Mutating a minibinder against a GP-PDE domain-containing protein

The target was a GP-PDE domain-containing protein from Actinomycetota, possibly a single domain of it.

Target sequence: MTLIYAHRGARLAAPENTEVAFQLAGELGADGIELDVRLTADDVAVIHHDPHLADGREVHAIDLRALPHSIPTLHSGLDACGSLTVNIELKNSRYDPAYDSDLAVVHRVIDELDTRTDDPSRWLVSSFDLETLNEFHRLRPEIPTAFLTSRKPEPGLSLVVEHAHSAWHPRWEDLTPELLLTAHDLGIRVNVWTCNEPDDLERLINWGVDAVITDAPDVARSVRDRLR

Starting binder sequence: MSLLEQLKRAAFQLDMLIEALDELKDEIKSAMRKASGGGSKEVEELIEQLEEKFEKVLDWIEDIKEVIEKAIEKLENE

Structure prediction before any mutation:
């Protein structure tokens, strides 16, 4: 059965990547939550998609206490997710001026997850940055990892195989039934992003994708329930 | 700022641009569907044309980024 992840929480009902958005996700029928993690200047994992705030200040250059109150720490954000599955995206781009070659975001996420008693499969750690994802997988192989790709699906799937990651997260537009079958034959889960339209959701669920990451978890739930 | 640092900054800015354009594409598609109330054949045809044009632009930006990435790799290996 295809899982439904709320993209940055229930972002159509509340501001994205906030505790309220995470709390609403389950009420709207999501099975899990996708969220984005960055580090502050004082080395704290916080939940925010862009490298900067709306005012232009860079998250990596601001201590936690100086951030807007609406930006959760990873700790408080995971609490707000309740018992839902969480896809944690590590934001650490090789070309970002803030790129951390020590991969501190990996360690801060591990530090937080180590404080929790949940089964490792409750977490799914993803990244566009292969080096960051590989390091997480090396340090915590029991936690599933997923390689995010934007465009060029076949090289992306090959890297998942080469580096033994658990899942592949292509754009929904890049997925074909043939690629899905190939991934599944290799034991690789396929979770597509960001799929919002009912007809596209229906098609992908019928193909048997392992999850959809969506801005509209209520729509995705309605489509999935209709197909049961 | 060194040449290598300038090229890395450019690659990062292109990554951000690709993501922003992809999101803008989806926002426009959503707005067009809401404005028509859904189910309009003419609107869906326009959305298809929009998607095609965005995909071409995104492909070109990706190609530019790949050239820059190759230049970065050469400088790092020297």
């Amino acid at each position: 059965m295809t899982l439904i992840y709320a993209h940055r929480g229930a972002r159509l009902a509340a501001p994205e990547n906030t505790e309220v958005a995470f709390q609403l996700a389950g009420e709207l029928g999501a099975d899990g939550i996708e969220l984005d993690v960055r580090l502050t200047a004082d080395d704290v994992a916080v939940i925010h998609h862009d490298p900067h705030l709306a005012d232009g200040r860079e998250v990596h250059a601001i201590d936690l206490r100086a951030l807007p109150h609406s930006i959760p720490t990873l700790h408080s954000g995971l609490d707000a997710c309740g018992s839902l599955t969480v896809n944690i995206e590590l934001k650490n781009s090789r070309y970002d001026p803030a790129y951390d070659s020590d991969l501190a975001v990996v360690h801060r996420v591990i530090d937080e997850l180590d404080t929790r008693t949940d089964d490792p499969s409750r977490w799914l750690v993803s990244s566009f940055d292969l080096e960051t994802l590989n390091e997480f997988h090396r340090l915590r192989p029991e936690i599933p990892t997923a390689f995010l790709t934007s465009r060029k699906p076949e090289p992306g799937l090959s890297l998942v195989v080469e580096h033994a990651h658990s899942a592949w997260h292509p754009r929904w537009e890049d997925l074909t039934p043939e690629l899905l079958l190939t991934a599944h034959d290799l034991g690789i889960r396929v979770n597509v992003w960001t799929c919002n339209e009912p007809d596209d959701l229906e098609r992908l669920i019928n193909w048997g994708v392992d999850a959809v990451i969506t801005d509209a978890p209520d729509v995705a739930r309605s489509v999935r329930d209709r197909l049961r | 700022m060194s040449l290598l640092e300038q090229l890395k900054r450019a690659a990062f800015q292109l990554d951000m641009l690709i993501e922003a354009l992809d999101e803008l594409k989806d926002e426009i598609k959503s707005a067009m569907r809401k404005a028509s109330g859904g189910g309009s054949k003419e609107v869906e045809e326009l959305i298809e044309q929009l998607e095609e044009k965005f995909e071409k632009v995104l492909d070109w930006i990706e190609d530019i980024k790949e050239v820059i990435e190759k230049a970065i790799e050469k400088l790092e290996n020297e």

All structures and binding effects described here were computed, so experiments might tell a different story.

The first variant changed Glu19 to Leu and Lys25 to Glu in the binder's first helix, and it scored far below the starting design. Glu19 had hydrogen-bonded to target His49, and Lys25 had formed a salt bridge with target Glu173. The variant could not be placed reliably on the target. A glutamate at 25 would plausibly repel Glu173, but the two mutations were not separated.

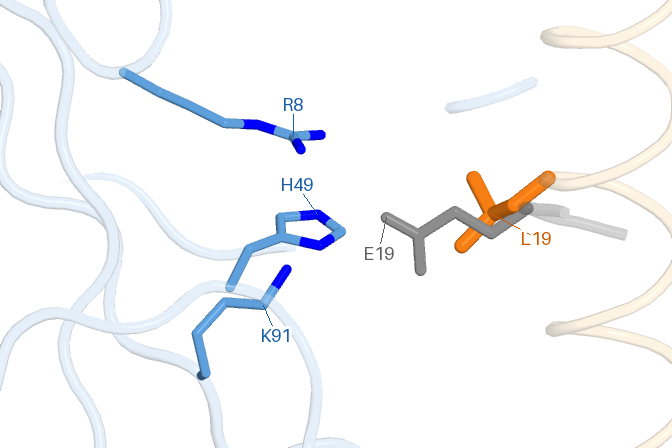
Glu19 to Leu near target Arg8, His49 and Lys91, with the old side chain gray, the new one orange and target residues blue. The close-ups each come from a single predicted structure, whose polar contacts are dashed; the text counts only contacts that most of the models share.

Arg33 to Ile, also in the first helix, made no appreciable predicted difference. Arginine had both rested against target Glu197 and paired with its charge. Isoleucine kept only the packing, while binder Lys29 gained a salt bridge to target Asp200, which may have compensated. The starting design remained the current lead.

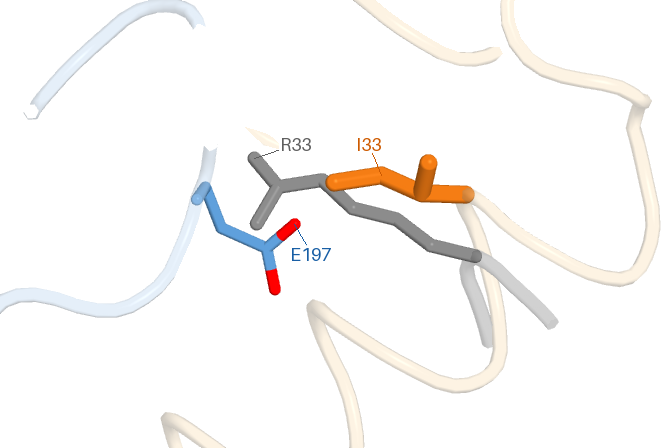
Arg33 to Ile beside target Glu197.

In the second helix, Leu58 to Tyr with Glu69 to Phe gave a large predicted loss. Leu58 had only grazed target Arg151, whereas Glu69 had lain against target Tyr95 and hydrogen-bonded to it. Phenylalanine cannot make that bond, and either new ring might have crowded the interface, but there was no dependable model of the complex to check.

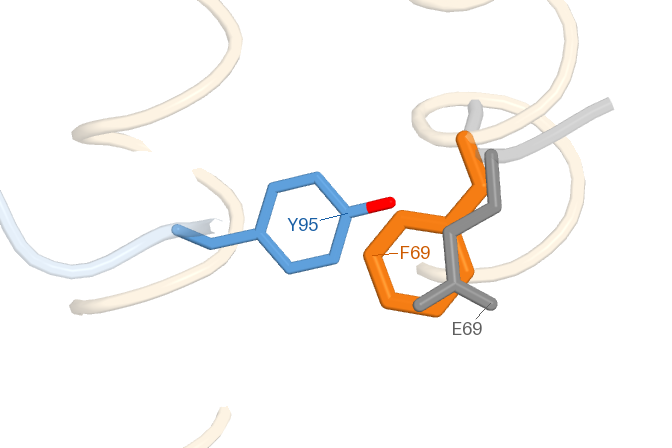
Glu69 to Phe beside target Tyr95.

Glu23 to Pro with Lys25 to Glu was expected to hurt binding severely. These first-helix residues had formed salt bridges with target Arg8 and Glu173, respectively, and the variant had no well-defined binding position. Besides removing a charge, proline lacks the backbone hydrogen that a helix needs, so distortion may have compounded the charge reversal at 25.

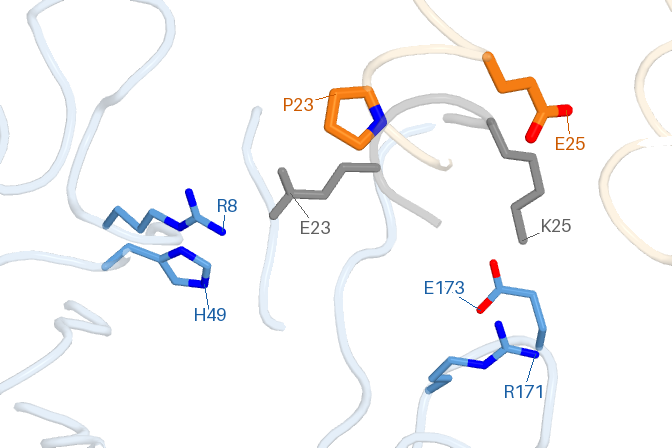
Lys25 to Glu and Glu23 to Pro, with target Arg8, His49, Arg171 and Glu173.

Glu19 to Asn and Glu76 to Asp, one in each helix, together scored below the current lead. Both shorter side chains lost their partners: position 19 its hydrogen bond to target His49, and position 76 its salt bridge to target Arg94. Insufficient reach was a likely cause, although only one of those contacts may have mattered.

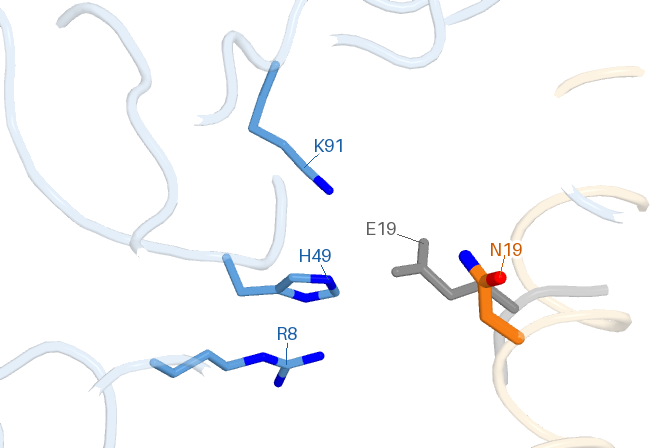
Glu19 to Asn near target Arg8, His49 and Lys91.

The predicted effect of Arg9 to Gln with Asp22 to Glu, both in the first helix, was neutral. Position 9 had no lasting contact before or after. The longer acid at 22 kept the salt bridge to target Arg171 and added packing against it, while binder Lys8 lost contact with target Tyr95. Neither mutation was retained.

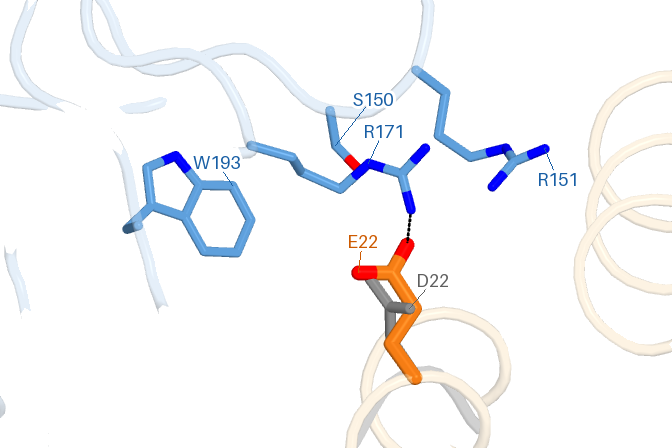
Asp22 to Glu among target Ser150, Arg151, Arg171 and Trp193.

On its own, Lys25 to Tyr had a negative predicted effect. Lysine had sat near the like charge of target Arg171 while pairing with target Glu173, and with tyrosine the binder's placement became uncertain. This suggested that the salt bridge was worth more than relief from the nearby repulsion, or that the ring fitted poorly.

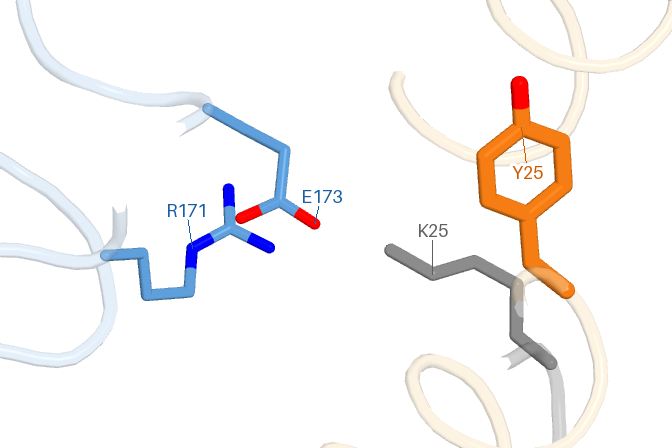
Lys25 to Tyr beside target Arg171 and Glu173.

A variant carrying Ala11 to Ser and Asp26 to Ser in the first helix scored about level with the current lead. Ser11 touched target Tyr95 as alanine had, and Ser26 removed an acid from beside target Glu173. New contacts linked binder Ser30, Arg33 and Leu58 to target Glu197, Asp200 and Arg151, respectively. These favorable-looking changes did not explain the flat result, and the variant was set aside.

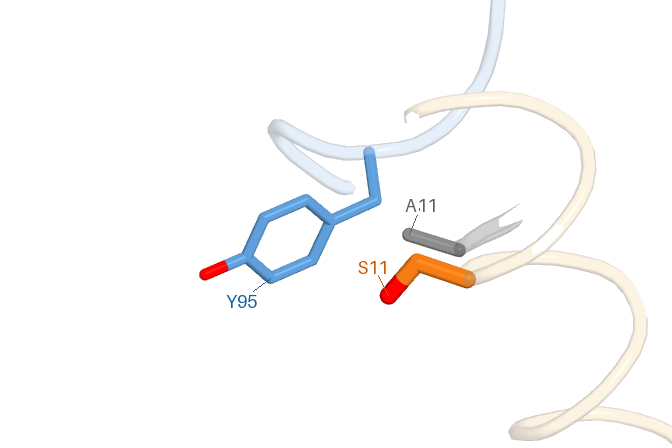
Ala11 to Ser beside target Tyr95.

Glu19 to Ala in the first helix and Glu66 to Asp in the second brought neither a predicted gain nor a loss. Asp66 preserved the salt bridge to target Lys152, while Ala19 gave up the hydrogen bond to target His49. That bond therefore seemed dispensable, and its removal alone was unlikely to explain the earlier losses involving position 19. The current lead was unchanged.

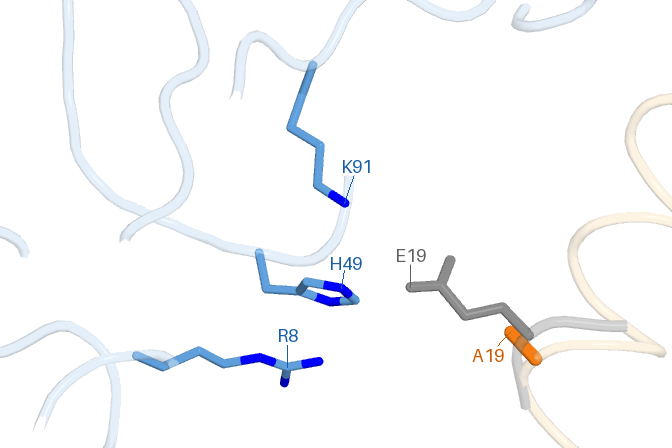
Glu19 to Ala near target Arg8, His49 and Lys91.

For Phe12 to Arg in the first helix with Glu62 to Pro in the second, the predicted effect was strongly negative. Phe12 had nestled among target Pro51, Ser93, Tyr95, Asp96 and Pro97, whereas Glu62 had merely brushed target Lys152. No trustworthy complex emerged. Arginine probably suited the proline and tyrosine rings poorly, and proline may have disrupted the second helix; either could have sufficed.

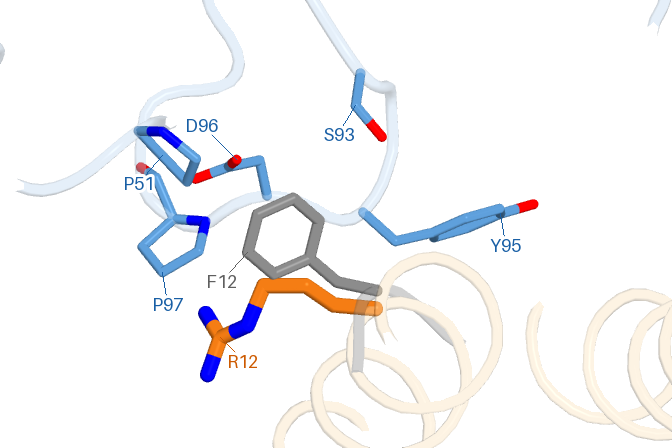
Phe12 to Arg among target Pro51, Ser93, Tyr95, Asp96 and Pro97.

Combining Arg33 to Ser with the second-helix mutation Glu55 to Asp produced a large predicted loss. Arg33 had paired with target Glu197, and Glu55 had bridged to target Arg151 and Arg171, with a backbone hydrogen bond to Arg151 as well. The new binding arrangement was unresolved. Since isoleucine had been tolerated at 33, suspicion fell on the shortened acid at 55, though serine might also have sacrificed packing or helix stability.

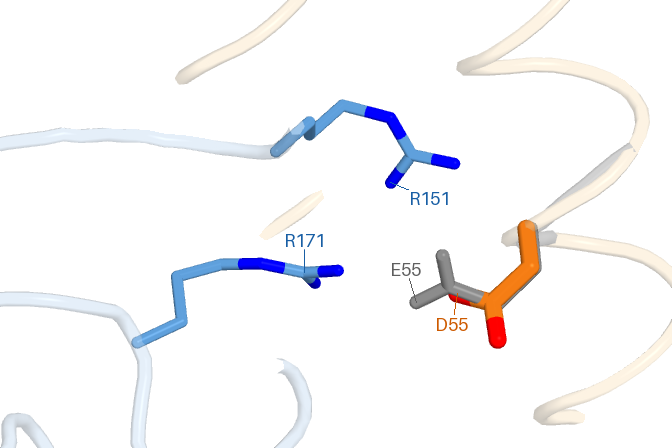
Glu55 to Asp near target Arg151 and Arg171, with the variant laid onto the earlier design's pose.

Lys8 to Phe and Glu62 to Phe, one in each helix, scored above the starting design, and this variant became the current lead. Lys8 had touched target Tyr95, while Phe8 lay against both Tyr95 and Arg94. Phe62 turned a marginal contact into packing against target Arg151 and Lys152. Aromatic rings can cover the hydrocarbon portions of arginine and lysine, which may explain the gain, but neither mutation was tested alone.

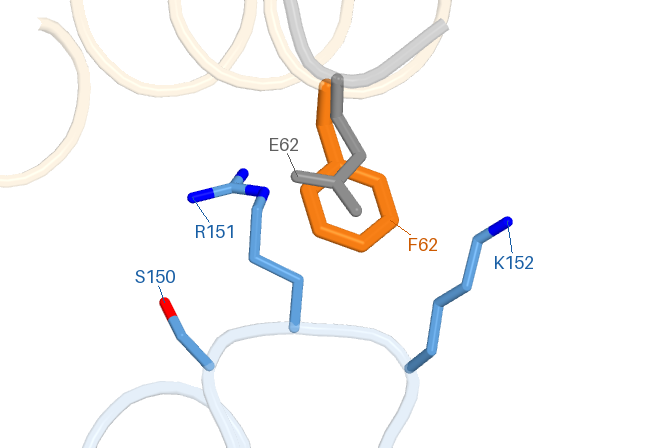
Glu62 to Phe beside target Ser150, Arg151 and Lys152.

Phe62 to His with Ile72 to Leu, both in the second helix, was expected to hurt and was not kept. His62 contacted target Ser150 and Arg151 but no longer Lys152, while Leu72 still rested on target Tyr95. The smaller, more polar ring may have covered its loop less well, though a poorer fit of leucine could not be excluded.

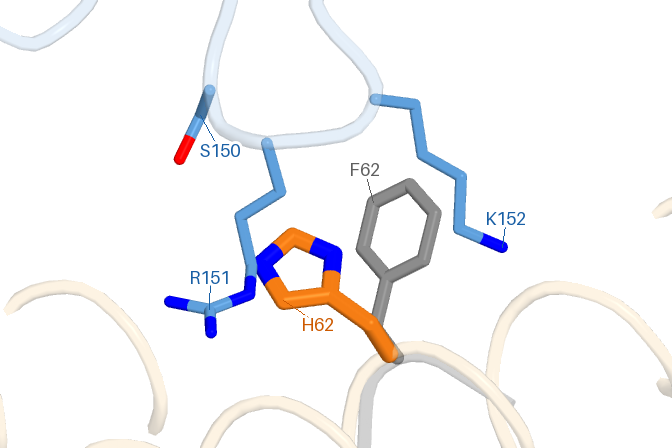
Phe62 to His beside target Ser150, Arg151 and Lys152.

Met16 to Gln in the first helix and Ile47 to Lys in the second yielded a predicted gain, and both joined the current lead. Neither original residue had engaged the target consistently. Gln16 only skimmed target Pro51 and His52, but Lys47 formed a salt bridge with target Glu197. Binder Lys29 also reached target Glu197 and Asp200, although binder Asp22 came near the like charge of target Glu173. Adding a positive charge opposite an acidic patch was a plausible explanation, without ruling out a contribution from Gln16.

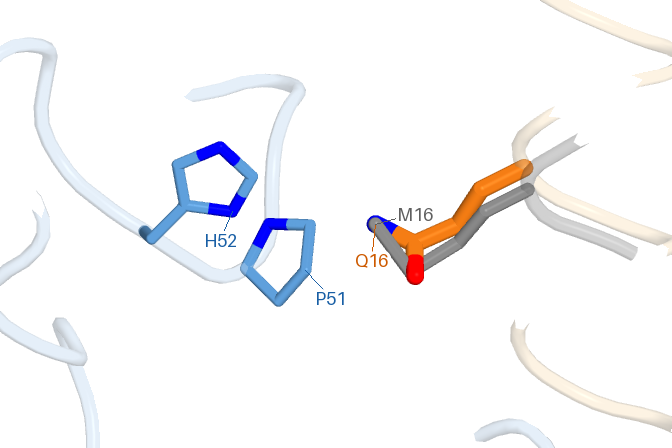
Met16 to Gln near target Pro51 and His52.

Glu51 to Gln, in the second helix, had a positive predicted effect and was carried forward. Glutamate had lain against target Trp172, close to the negative charges of target Glu173 and Asp200. Glutamine, similar in size but neutral, kept the packing and hydrogen-bonded to Glu173, so the gain probably came from exchanging repulsion for attraction. Other contacts shifted too: binder Lys65 met target Tyr95, while the salt bridges from binder Asp22 to target Arg171 and binder Lys29 to target Asp200 disappeared.

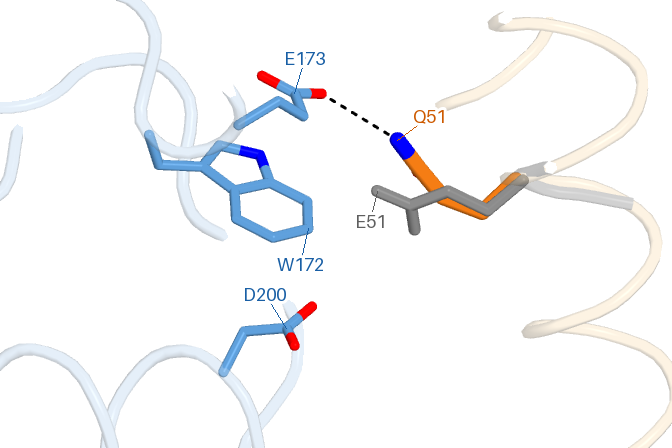
Glu51 to Gln among target Trp172, Glu173 and Asp200.

Ser40 to Asp in the binder's loop, with Lys74 to Ile in the second helix, scored about the same as the current lead and was not adopted. Neither position held a stable target contact in either form. Binder Lys65 lost its packing and Glu69 its hydrogen bond with target Tyr95, at no evident cost.

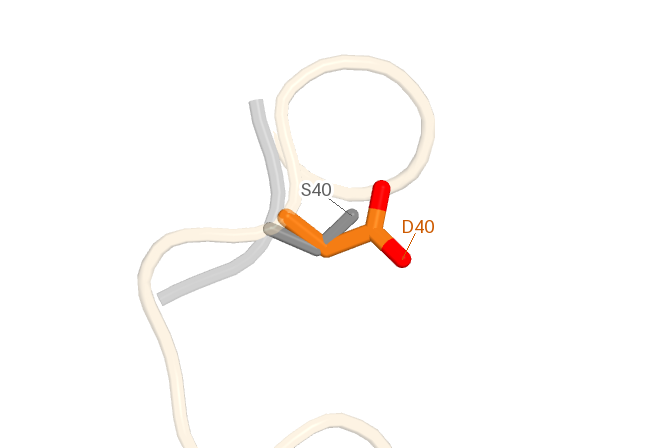
Ser40 to Asp, with no target residue close enough to be drawn.

The best design overall carried Lys8 to Phe, Met16 to Gln, Ile47 to Lys, Glu51 to Gln and Glu62 to Phe. It scored far above the start, and its interface was predicted with confidence.

Final binder sequence: MSLLEQLFRAAFQLDQLIEALDELKDEIKSAMRKASGGGSKEVEELKEQLQEKFEKVLDWIFDIKEVIEKAIEKLENE

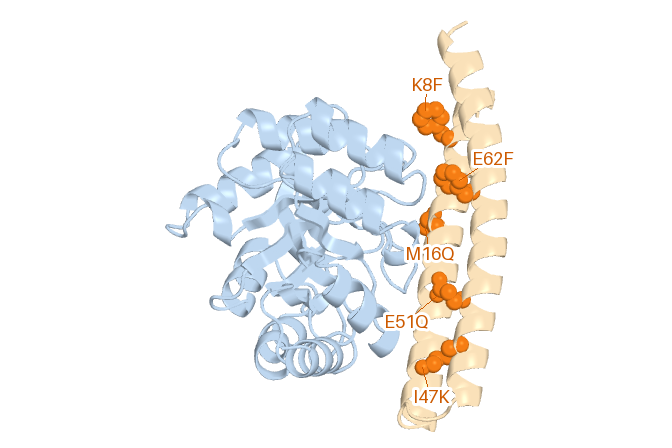
The whole final complex, with the target pale blue, the binder pale orange and side chains that differ from the start as orange spheres.

The predictions favored a binder that combined aromatic packing with locally matched charges. Around target Tyr95, this meant binder Phe8, Phe12 and Ile72, a small residue at 11, and Glu69 as a hydrogen-bond partner. At target Arg151 and Lys152, it meant Phe62 flanked by acids at 55, 59 and 66. Binder Glu23 and Glu76 paired with target Arg8 and Arg94. The acidic surface around target Glu173 and Glu197 instead suited lysines at binder positions 25 and 47 and a neutral amide at 51, the only gain traced to a single mutation.

The predictions disfavored replacing Lys25 with glutamate or tyrosine, or leaving an acid at 51. With less certainty, because the mutations came in pairs, they also argued against prolines within the helices, a charge at 12, rings at 58 and 69, histidine at 62, and shorter acids at 55 and 76.